# Fitting a Minibinder to a Response Regulator Receiver Domain

A phenylalanine projects from near the end of a helix in the target, a response regulator receiver domain-containing protein from Flavobacteriaceae. That helix and a nearby proline-flanked stretch form the site for a 63-residue minibinder.

Target sequence: MLKSICIVDDSSIFLFTAEKMISFLNLAEEVITFKNGEEALTYFKNLKNNEQQFPDLTLLDINMPKMNGWEFLEALKELSIKALNIYIVSSSVDPTDIEKSNMYDVLNGYLYKPLSPEILREVIENCN

Starting binder: SLEEVYKKFKKIEGKLSKEERENVSKFLKEVPEFLEENEDEGFDEEEKDQLYESADFLMEDLA

Predicted complex (target, then binder):
Amino acid sequence: MLKSICIVDDSSIFLFTAEKMISFLNLAEEVITFKNGEEALTYFKNLKNNEQQFPDLTLLDINMPKMNGWEFLEALKELSIKALNIYIVSSSVDPTDIEKSNMYDVLNGYLYKPLSPEILREVIENCN
Amino acid sequence: SLEEVYKKFKKIEGKLSKEERENVSKFLKEVPEFLEENEDEGFDEEEKDQLYESADFLMEDLA
Repeated sequence: MLKSICIVDDSSIFLFTAEKMISFLNLAEEVITFKNGEEALTYFKNLKNNEQQFPDLTLLDINMPKMNGWEFLEALKELSIKALNIYIVSSSVDPTDIEKSNMYDVLNGYLYKPLSPEILREVIENCN
Repeated sequence: SLEEVYKKFKKIEGKLSKEERENVSKFLKEVPEFLEENEDEGFDEEEKDQLYESADFLMEDLA
């Protein structure tokens, strides 16, 4: 069981189903959600500035308003925020998105929506 | 569709523990409540299918 999972996604349906699945399967103590990269980035900056623990796992959408997933990753890189477990979770099967994800060392993988319990358990096991 | 998800639940519910049946039943009841409460967001069919597909995944994992 993780202490915290952060989900950054503008889809209310995805947030709802992911939160319920995590709760039902007892996978984390806390789930923290943001509907865009800008709000998530503010949260991560605050944690860094106060020397607080980052979420154990972050599930990151690509297509979001204000700050998309790629822009969020660039901001983390510029802030030298390291030692994260971040997975992209997207409906996109575009090979260029997959190739672009390989350019970010902070990313642990690329997952497709919807998430299965099997995949979610595997991701959580890899967070150690 | 939600109706198809309920039919699948009824087929497998005998294989689930009491706690599992209660959890799935609660989740399935919350789906239409969530959709009604967020009706103004204008969910398209693809978004709703993700919701139903997630429910299917959960049931298949348990069964």

The phenylalanine is target F24, met initially by binder N23, V24, L58 and L62. Binder helix 2 follows the target helix past K20 and F16 to I13 and S12, while binder helix 3 also covers target P114 through P117. All structures and binding outcomes here are computer predictions, not measurements. Each variant is built on the baseline, the best design so far, and compared with it.

## The two ends of the target helix

N23K + K48L probably leaves the binder holding the target more tightly, according to the prediction. Binder K23 keeps the asparagine's contact with target F24 and adds a hydrogen bond to its backbone, plausibly through lysine's longer reach. Binder position 48 only grazes target I13, before and after. Elsewhere, binder F57 gains target P117 and binder L58 gains target M21. Neither mutation is tested alone, and both enter the baseline.

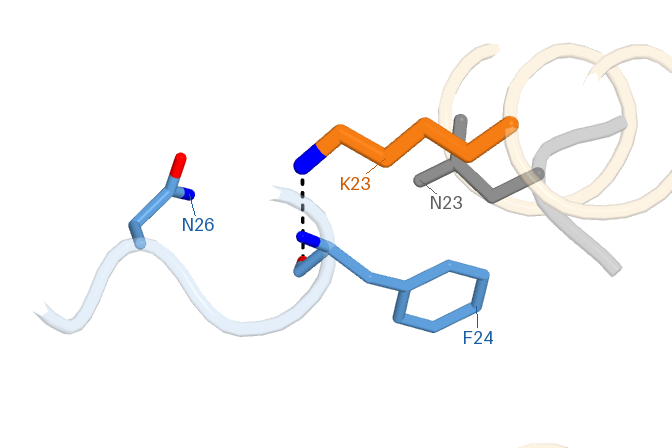
N23K beside target F24 and N26, with the old side chain gray, the new one orange and target residues blue. In every panel, a dashed line is a polar contact in that particular model; a bond that most other predictions lack is treated as absent in the text.

For E41A + L51M + E53D, the predicted outcome is essentially unchanged affinity. Alanine removes binder E41's hydrogen bond to target S12 and its salt bridge with target K35. Binder M51 adds target I13 to the leucine's partners, F16 and T17, and binder D53 stays against target P114. A new hydrogen bond from binder E47 to target S11 may help offset the losses. The baseline stands.

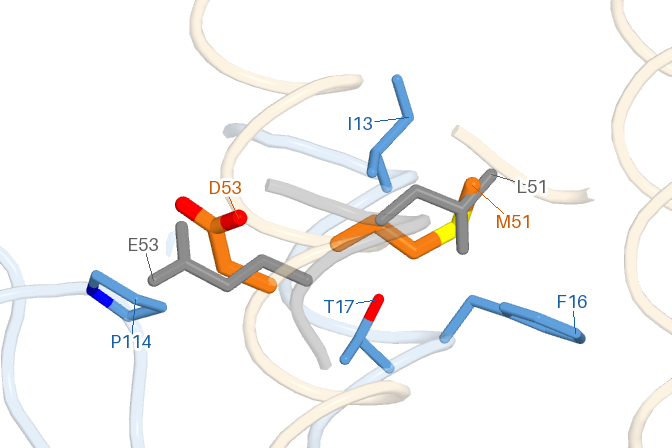
L51M + E53D with target I13, F16, T17 and P114.

With V24T + F34L + E53Y, the modelled binder appears to bind far less tightly. In the baseline, binder V24 touches target F24, binder F34 spans target S12, I13 and F16, and binder E53 meets target P114. The variant cannot be placed reliably, so its contacts are unknown. Leucine may be too small to replace the ring, but the other mutations could matter as much.

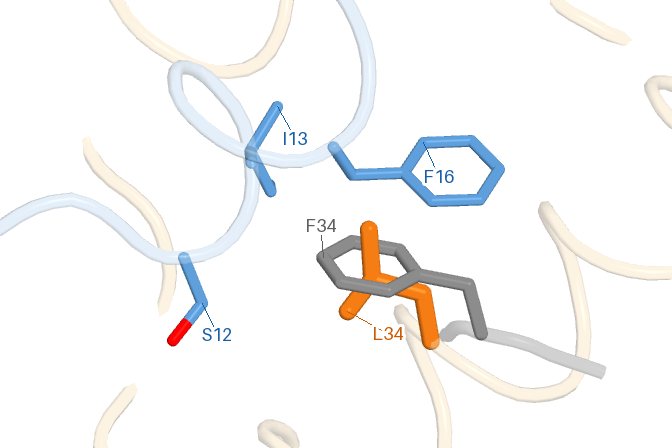
F34L with target S12, I13 and F16.

With E41D + F43E, the binder is expected to bind much more weakly. The shorter binder D41 loses the salt bridge with target K35 and only brushes S12. Binder F43, in a loop, covers target S12 and I13, whereas glutamate retains only I13, setting a charge against a hydrocarbon side chain. Binder L51 also leaves target F16 and T17. Since an earlier variant tolerates losing E41, suspicion falls mainly on F43E.

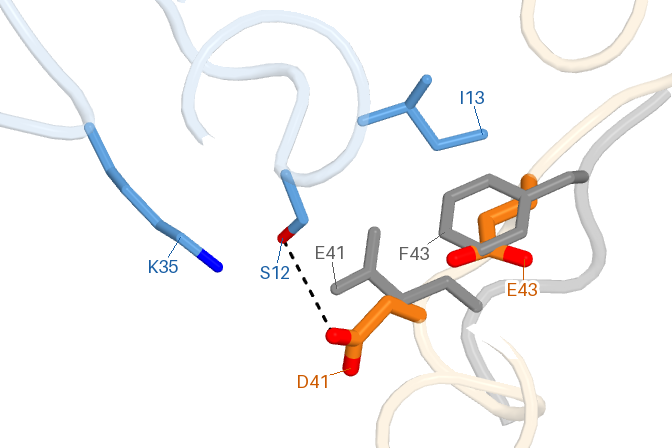
E41D + F43E with target S12, I13 and K35.

## The proline-flanked stretch and its neighbours

K23V + F57S + L58F probably loosens binding, the calculation suggests. Binder V23 still touches target F24 but has no side-chain donor for the hydrogen bond. Binder F57 lies across target P114, L115, S116 and P117, whereas serine scarcely reaches S116 and P117. Binder F58 keeps target F24 and exchanges M21 for L25. Both the missing bond and the missing ring are plausible costs.

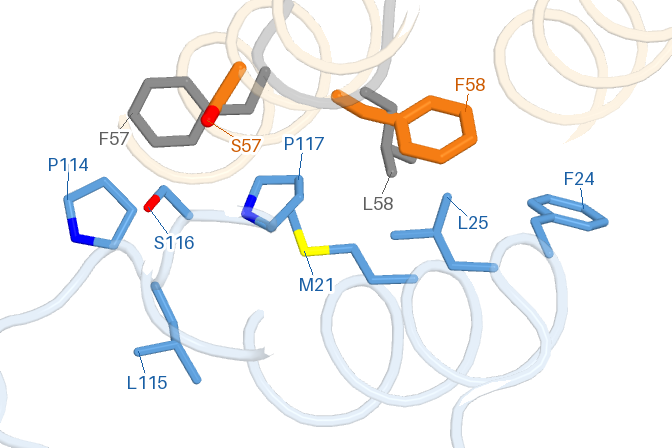
F57S + L58F with target M21, F24, L25 and P114 through P117.

For E53A + F57Y, the prediction is about the same affinity. Binder Y57 covers the same target stretch as phenylalanine, consistent with the way flat aromatic rings stack against prolines. Binder A53 nearly loses touch with target P114, suggesting that this contact contributes little. Neither mutation is carried forward.

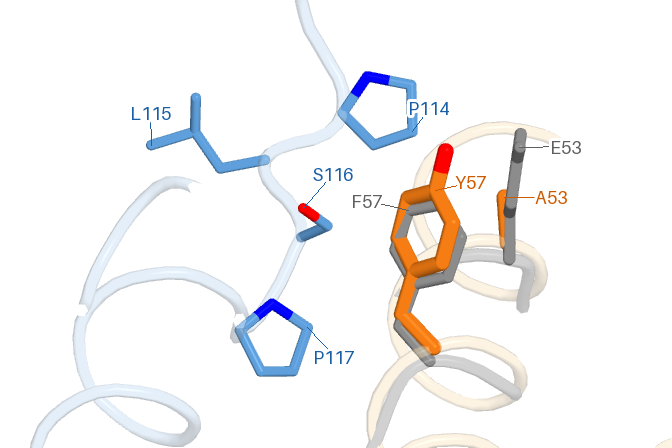
E53A + F57Y with target P114, L115, S116 and P117.

With E30K + N38D + F57A, binding appears far weaker in the model. No dependable arrangement of the complex emerges. Binder E30 normally forms a salt bridge with target K20, which a lysine would be likely to repel, and alanine removes binder F57's ring from the target prolines. Binder N38 only skims target S12 in the baseline, making it a less obvious cause.

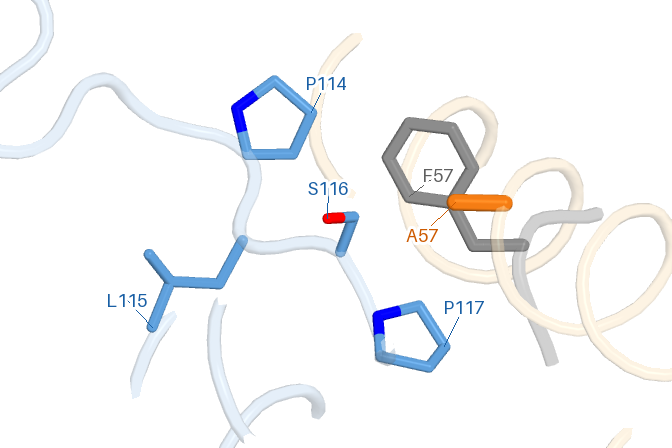
F57A with target P114, L115, S116 and P117.

With K23V + E41S + L51M, the binder is expected to bind far less tightly. Binder V23 gives up the hydrogen bond to target F24, binder S41 loses target S12 and K35, and binder M51 trades target T17 for I13 while keeping F16. Similar mutations at 41 and 51 are tolerated earlier with K23 present, so removing polar anchors at both ends of the target helix may be especially costly.

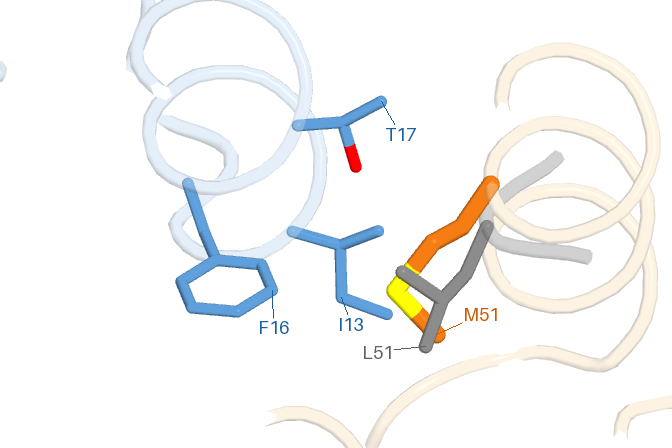
L51M with target I13, F16 and T17.

## The hydrophobic centre and its edges

V31W + F43D is predicted to leave the binder with a much weaker hold. Baseline binder V31 rests on target F16, and binder F43 on target S12 and I13, but the variant has no trustworthy placement. Tryptophan may crowd a space suited to valine, while aspartate is a poor chemical partner for the target's isoleucine.

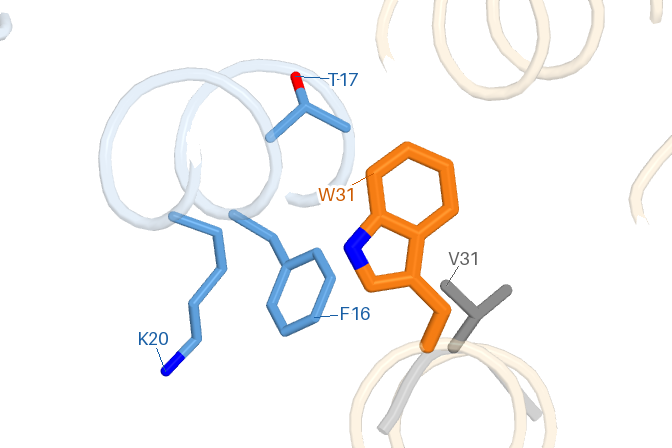
V31W with target F16, T17 and K20.

For V31E + L58I + D61F, the predicted outcome is a large loss of affinity. The new geometry is uncertain, leaving only the old contacts as a guide. V31E puts a charge where the binder meets target F16, and L58I changes the branching against target M21 and F24. D61F removes the carboxylate that pairs with target R121 beside P117. Any of these could contribute.

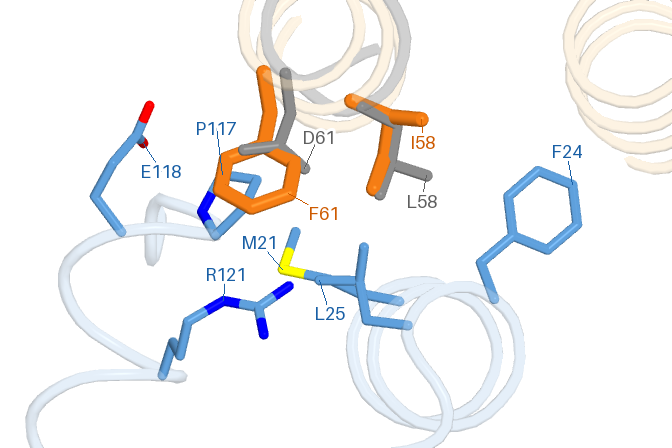
L58I + D61F with target M21, F24, L25, P117, E118 and R121.

With L51V + E53Q + F57V, the computed complex appears less tightly bound. Binder V51 touches target I13 instead of F16 and T17, and binder Q53 makes no lasting contact with target P114. Binder V57 keeps only target P117 from the stretch the ring covered. Both valines are hydrophobic but smaller than what they replace, suggesting that reach matters too.

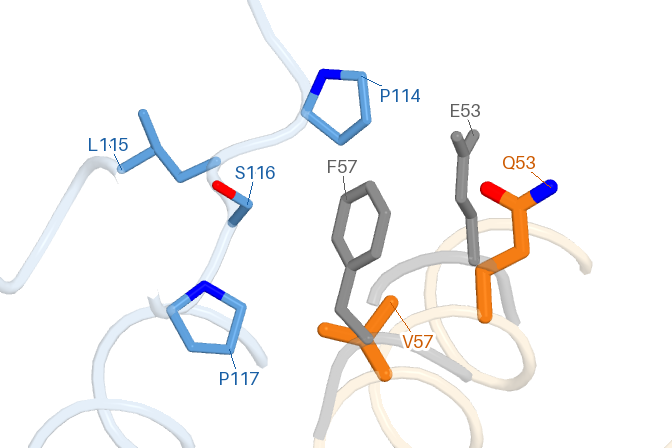
E53Q + F57V with target P114, L115, S116 and P117.

With F43H + F57H, the binder is expected to bind less tightly. Binder H43 keeps target I13 but loses S12, and binder H57 retains only target S116, leaving both prolines. Histidine is aromatic, yet smaller and more polar than phenylalanine or tyrosine, which may explain the poorer coverage. The baseline still carries only N23K + K48L.

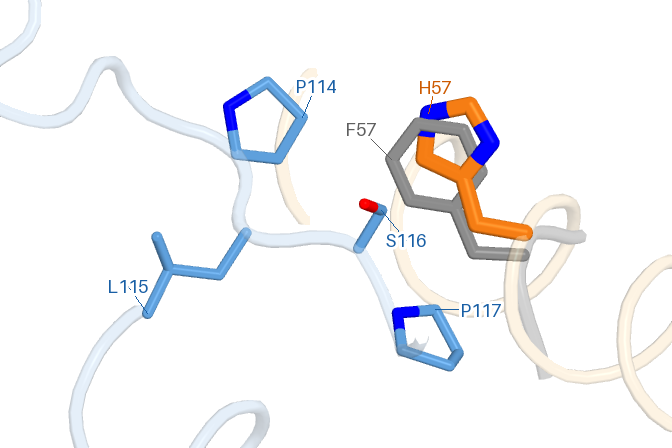
F57H with target P114, L115, S116 and P117.

## Around target K20 and F24

F27L + E53Q + M59I probably tightens binding, by the model's estimate. Binder L27 lies against target K20 as the phenylalanine does in the baseline, binder Q53 keeps target P114, and binder position 59 has no stable target contact in either form. The contacts do not explain the gain. All three mutations join the baseline.

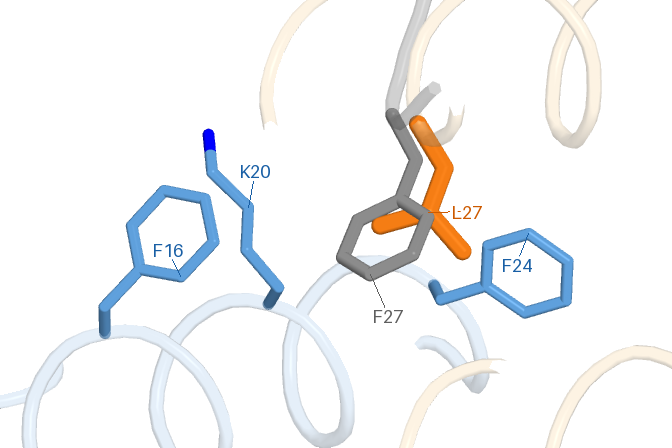
F27L with target F16, K20 and F24.

For K8N + K29D + E30D, the predicted affinity is about the same. Binder positions 8 and 29 make no persistent target contact, before or after. Binder D30 preserves the salt bridge with target K20 and also nestles against it, suggesting that either acid can serve here, although binder K26 now brings a like charge near that lysine. The baseline is retained.

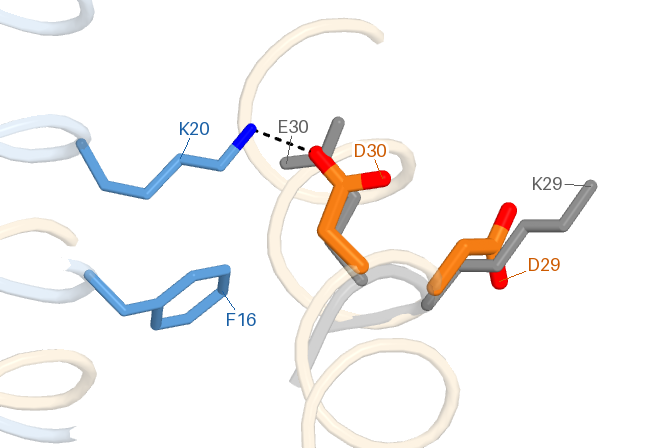
K29D + E30D with target F16 and K20.

With L27R + F43Y + L48H, the modelled binder appears to hold the target far less tightly. Its position on the target becomes uncertain. Arginine replaces a leucine resting on target K20 and could repel it. Binder Y43 adds a hydroxyl where phenylalanine meets target S12 and I13, and binder H48 adds polarity where leucine grazes I13, so the cause cannot be narrowed to one mutation.

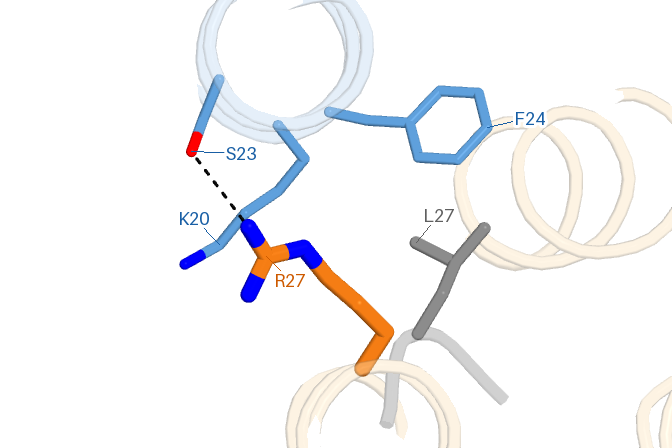
L27R with target K20, S23 and F24.

With L27E + F43V, binding is expected to be much weaker. Again there is no reliable structure to inspect. Binder E27 might seem a natural partner for target K20, but lysine also has a hydrocarbon stem, which leucine may suit better. Alternatively, binder V43 may be too small to cover target S12 and I13. Both charged replacements at 27 come with a mutation at 43, so their effects cannot be separated.

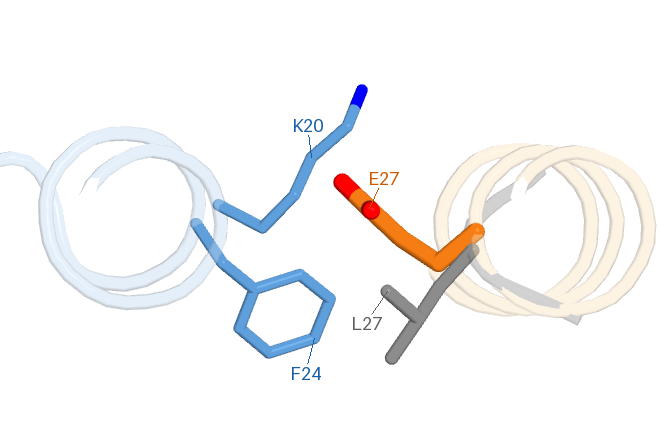
L27E with target K20 and F24.

K23L + L58E + L62F probably leaves binding far looser, according to the prediction. The new contacts cannot be established. Binder L23 lacks the amine that bonds to target F24, and binder F62 enlarges a leucine touching the same ring. L58E introduces charge where the binder meets target M21, F24 and L25, a nonpolar cluster unlikely to repay a carboxylate for shedding its water.

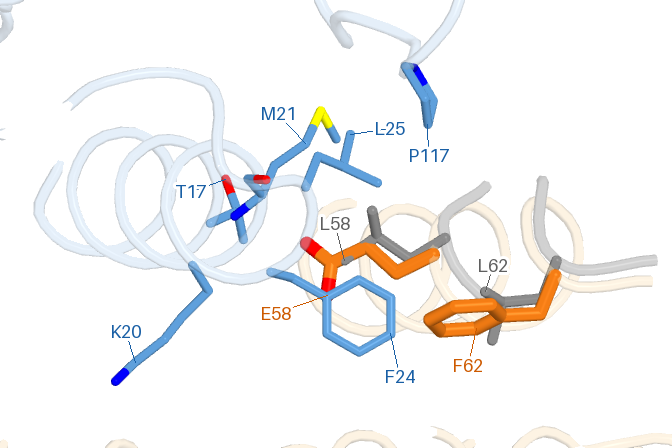
L58E + L62F with target T17, K20, M21, F24, L25 and P117.

For F9Y + V24I + V31I, the predicted outcome is a gain of affinity. Binder I24 maintains the valine's contact with target F24, and binder I31 settles against target F16, which V31 only brushes in the current baseline. Binder position 9 stays without a steady target contact. Isoleucine's extra carbon may fill small gaps beside the target's rings, though no mutation is isolated. All three are kept.

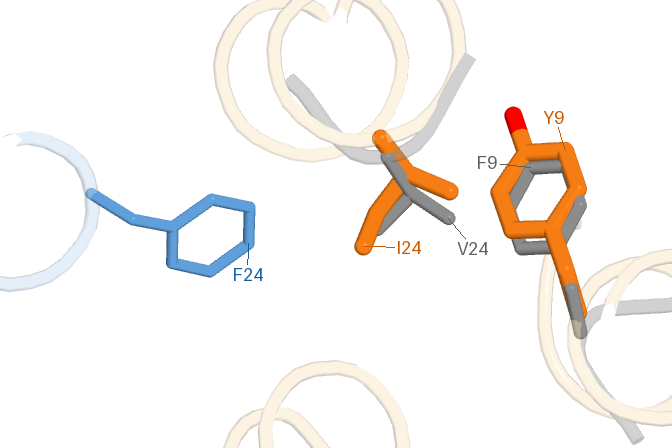
F9Y + V24I with target F24.

## The whole interface

The best design overall combines F9Y + N23K + V24I + F27L + V31I + K48L + E53Q + M59I. It is predicted to bind far more tightly than the starting binder, and its interface is modelled with confidence.

Final binder: SLEEVYKKYKKIEGKLSKEEREKISKLLKEIPEFLEENEDEGFDEEELDQLYQSADFLIEDLA

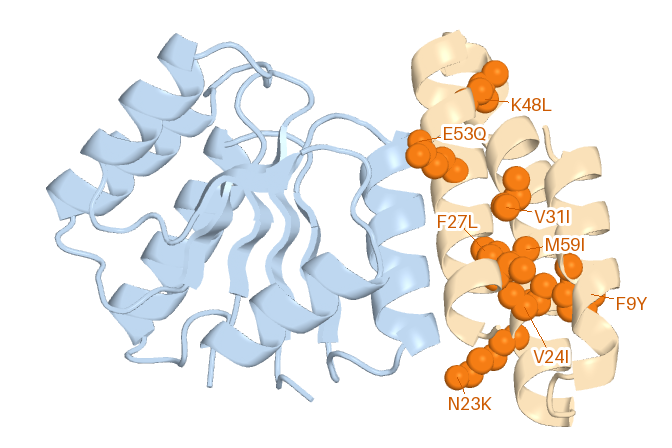
The final complex, with the target pale blue, the binder pale orange and side chains that differ from the start as orange spheres.

## What this target wants

The predictions favor a closely fitted hydrophobic surface bordered by polar anchors, although mutations always come in groups, so individual preferences remain inferences. Around target F24, they favor aliphatic side chains at binder 24, 58 and 62, with a lysine at 23 to reach the target backbone. Along target I13 and F16, they favor binder I31, F34, F43 and a long nonpolar residue such as L51. Across target P114 through P117, binder 57 does best with phenylalanine or tyrosine.

At the borders, the favored design meets target K20 with binder L27 and an acid at 30, and target R121 with binder D61. Binder E41 hydrogen-bonds to target S12 but seems replaceable in some settings, and binder 53 accepts several side chains.

The predictions argue against shrinking the rings at binder 34, 43 or 57, making 43 polar, placing charge at 27, 31 or 58, and giving up the polar interactions at 23, 30 or 61. Beside the target's phenylalanines, they favor a small step in size, such as valine to isoleucine, over a leap such as tryptophan at binder 31.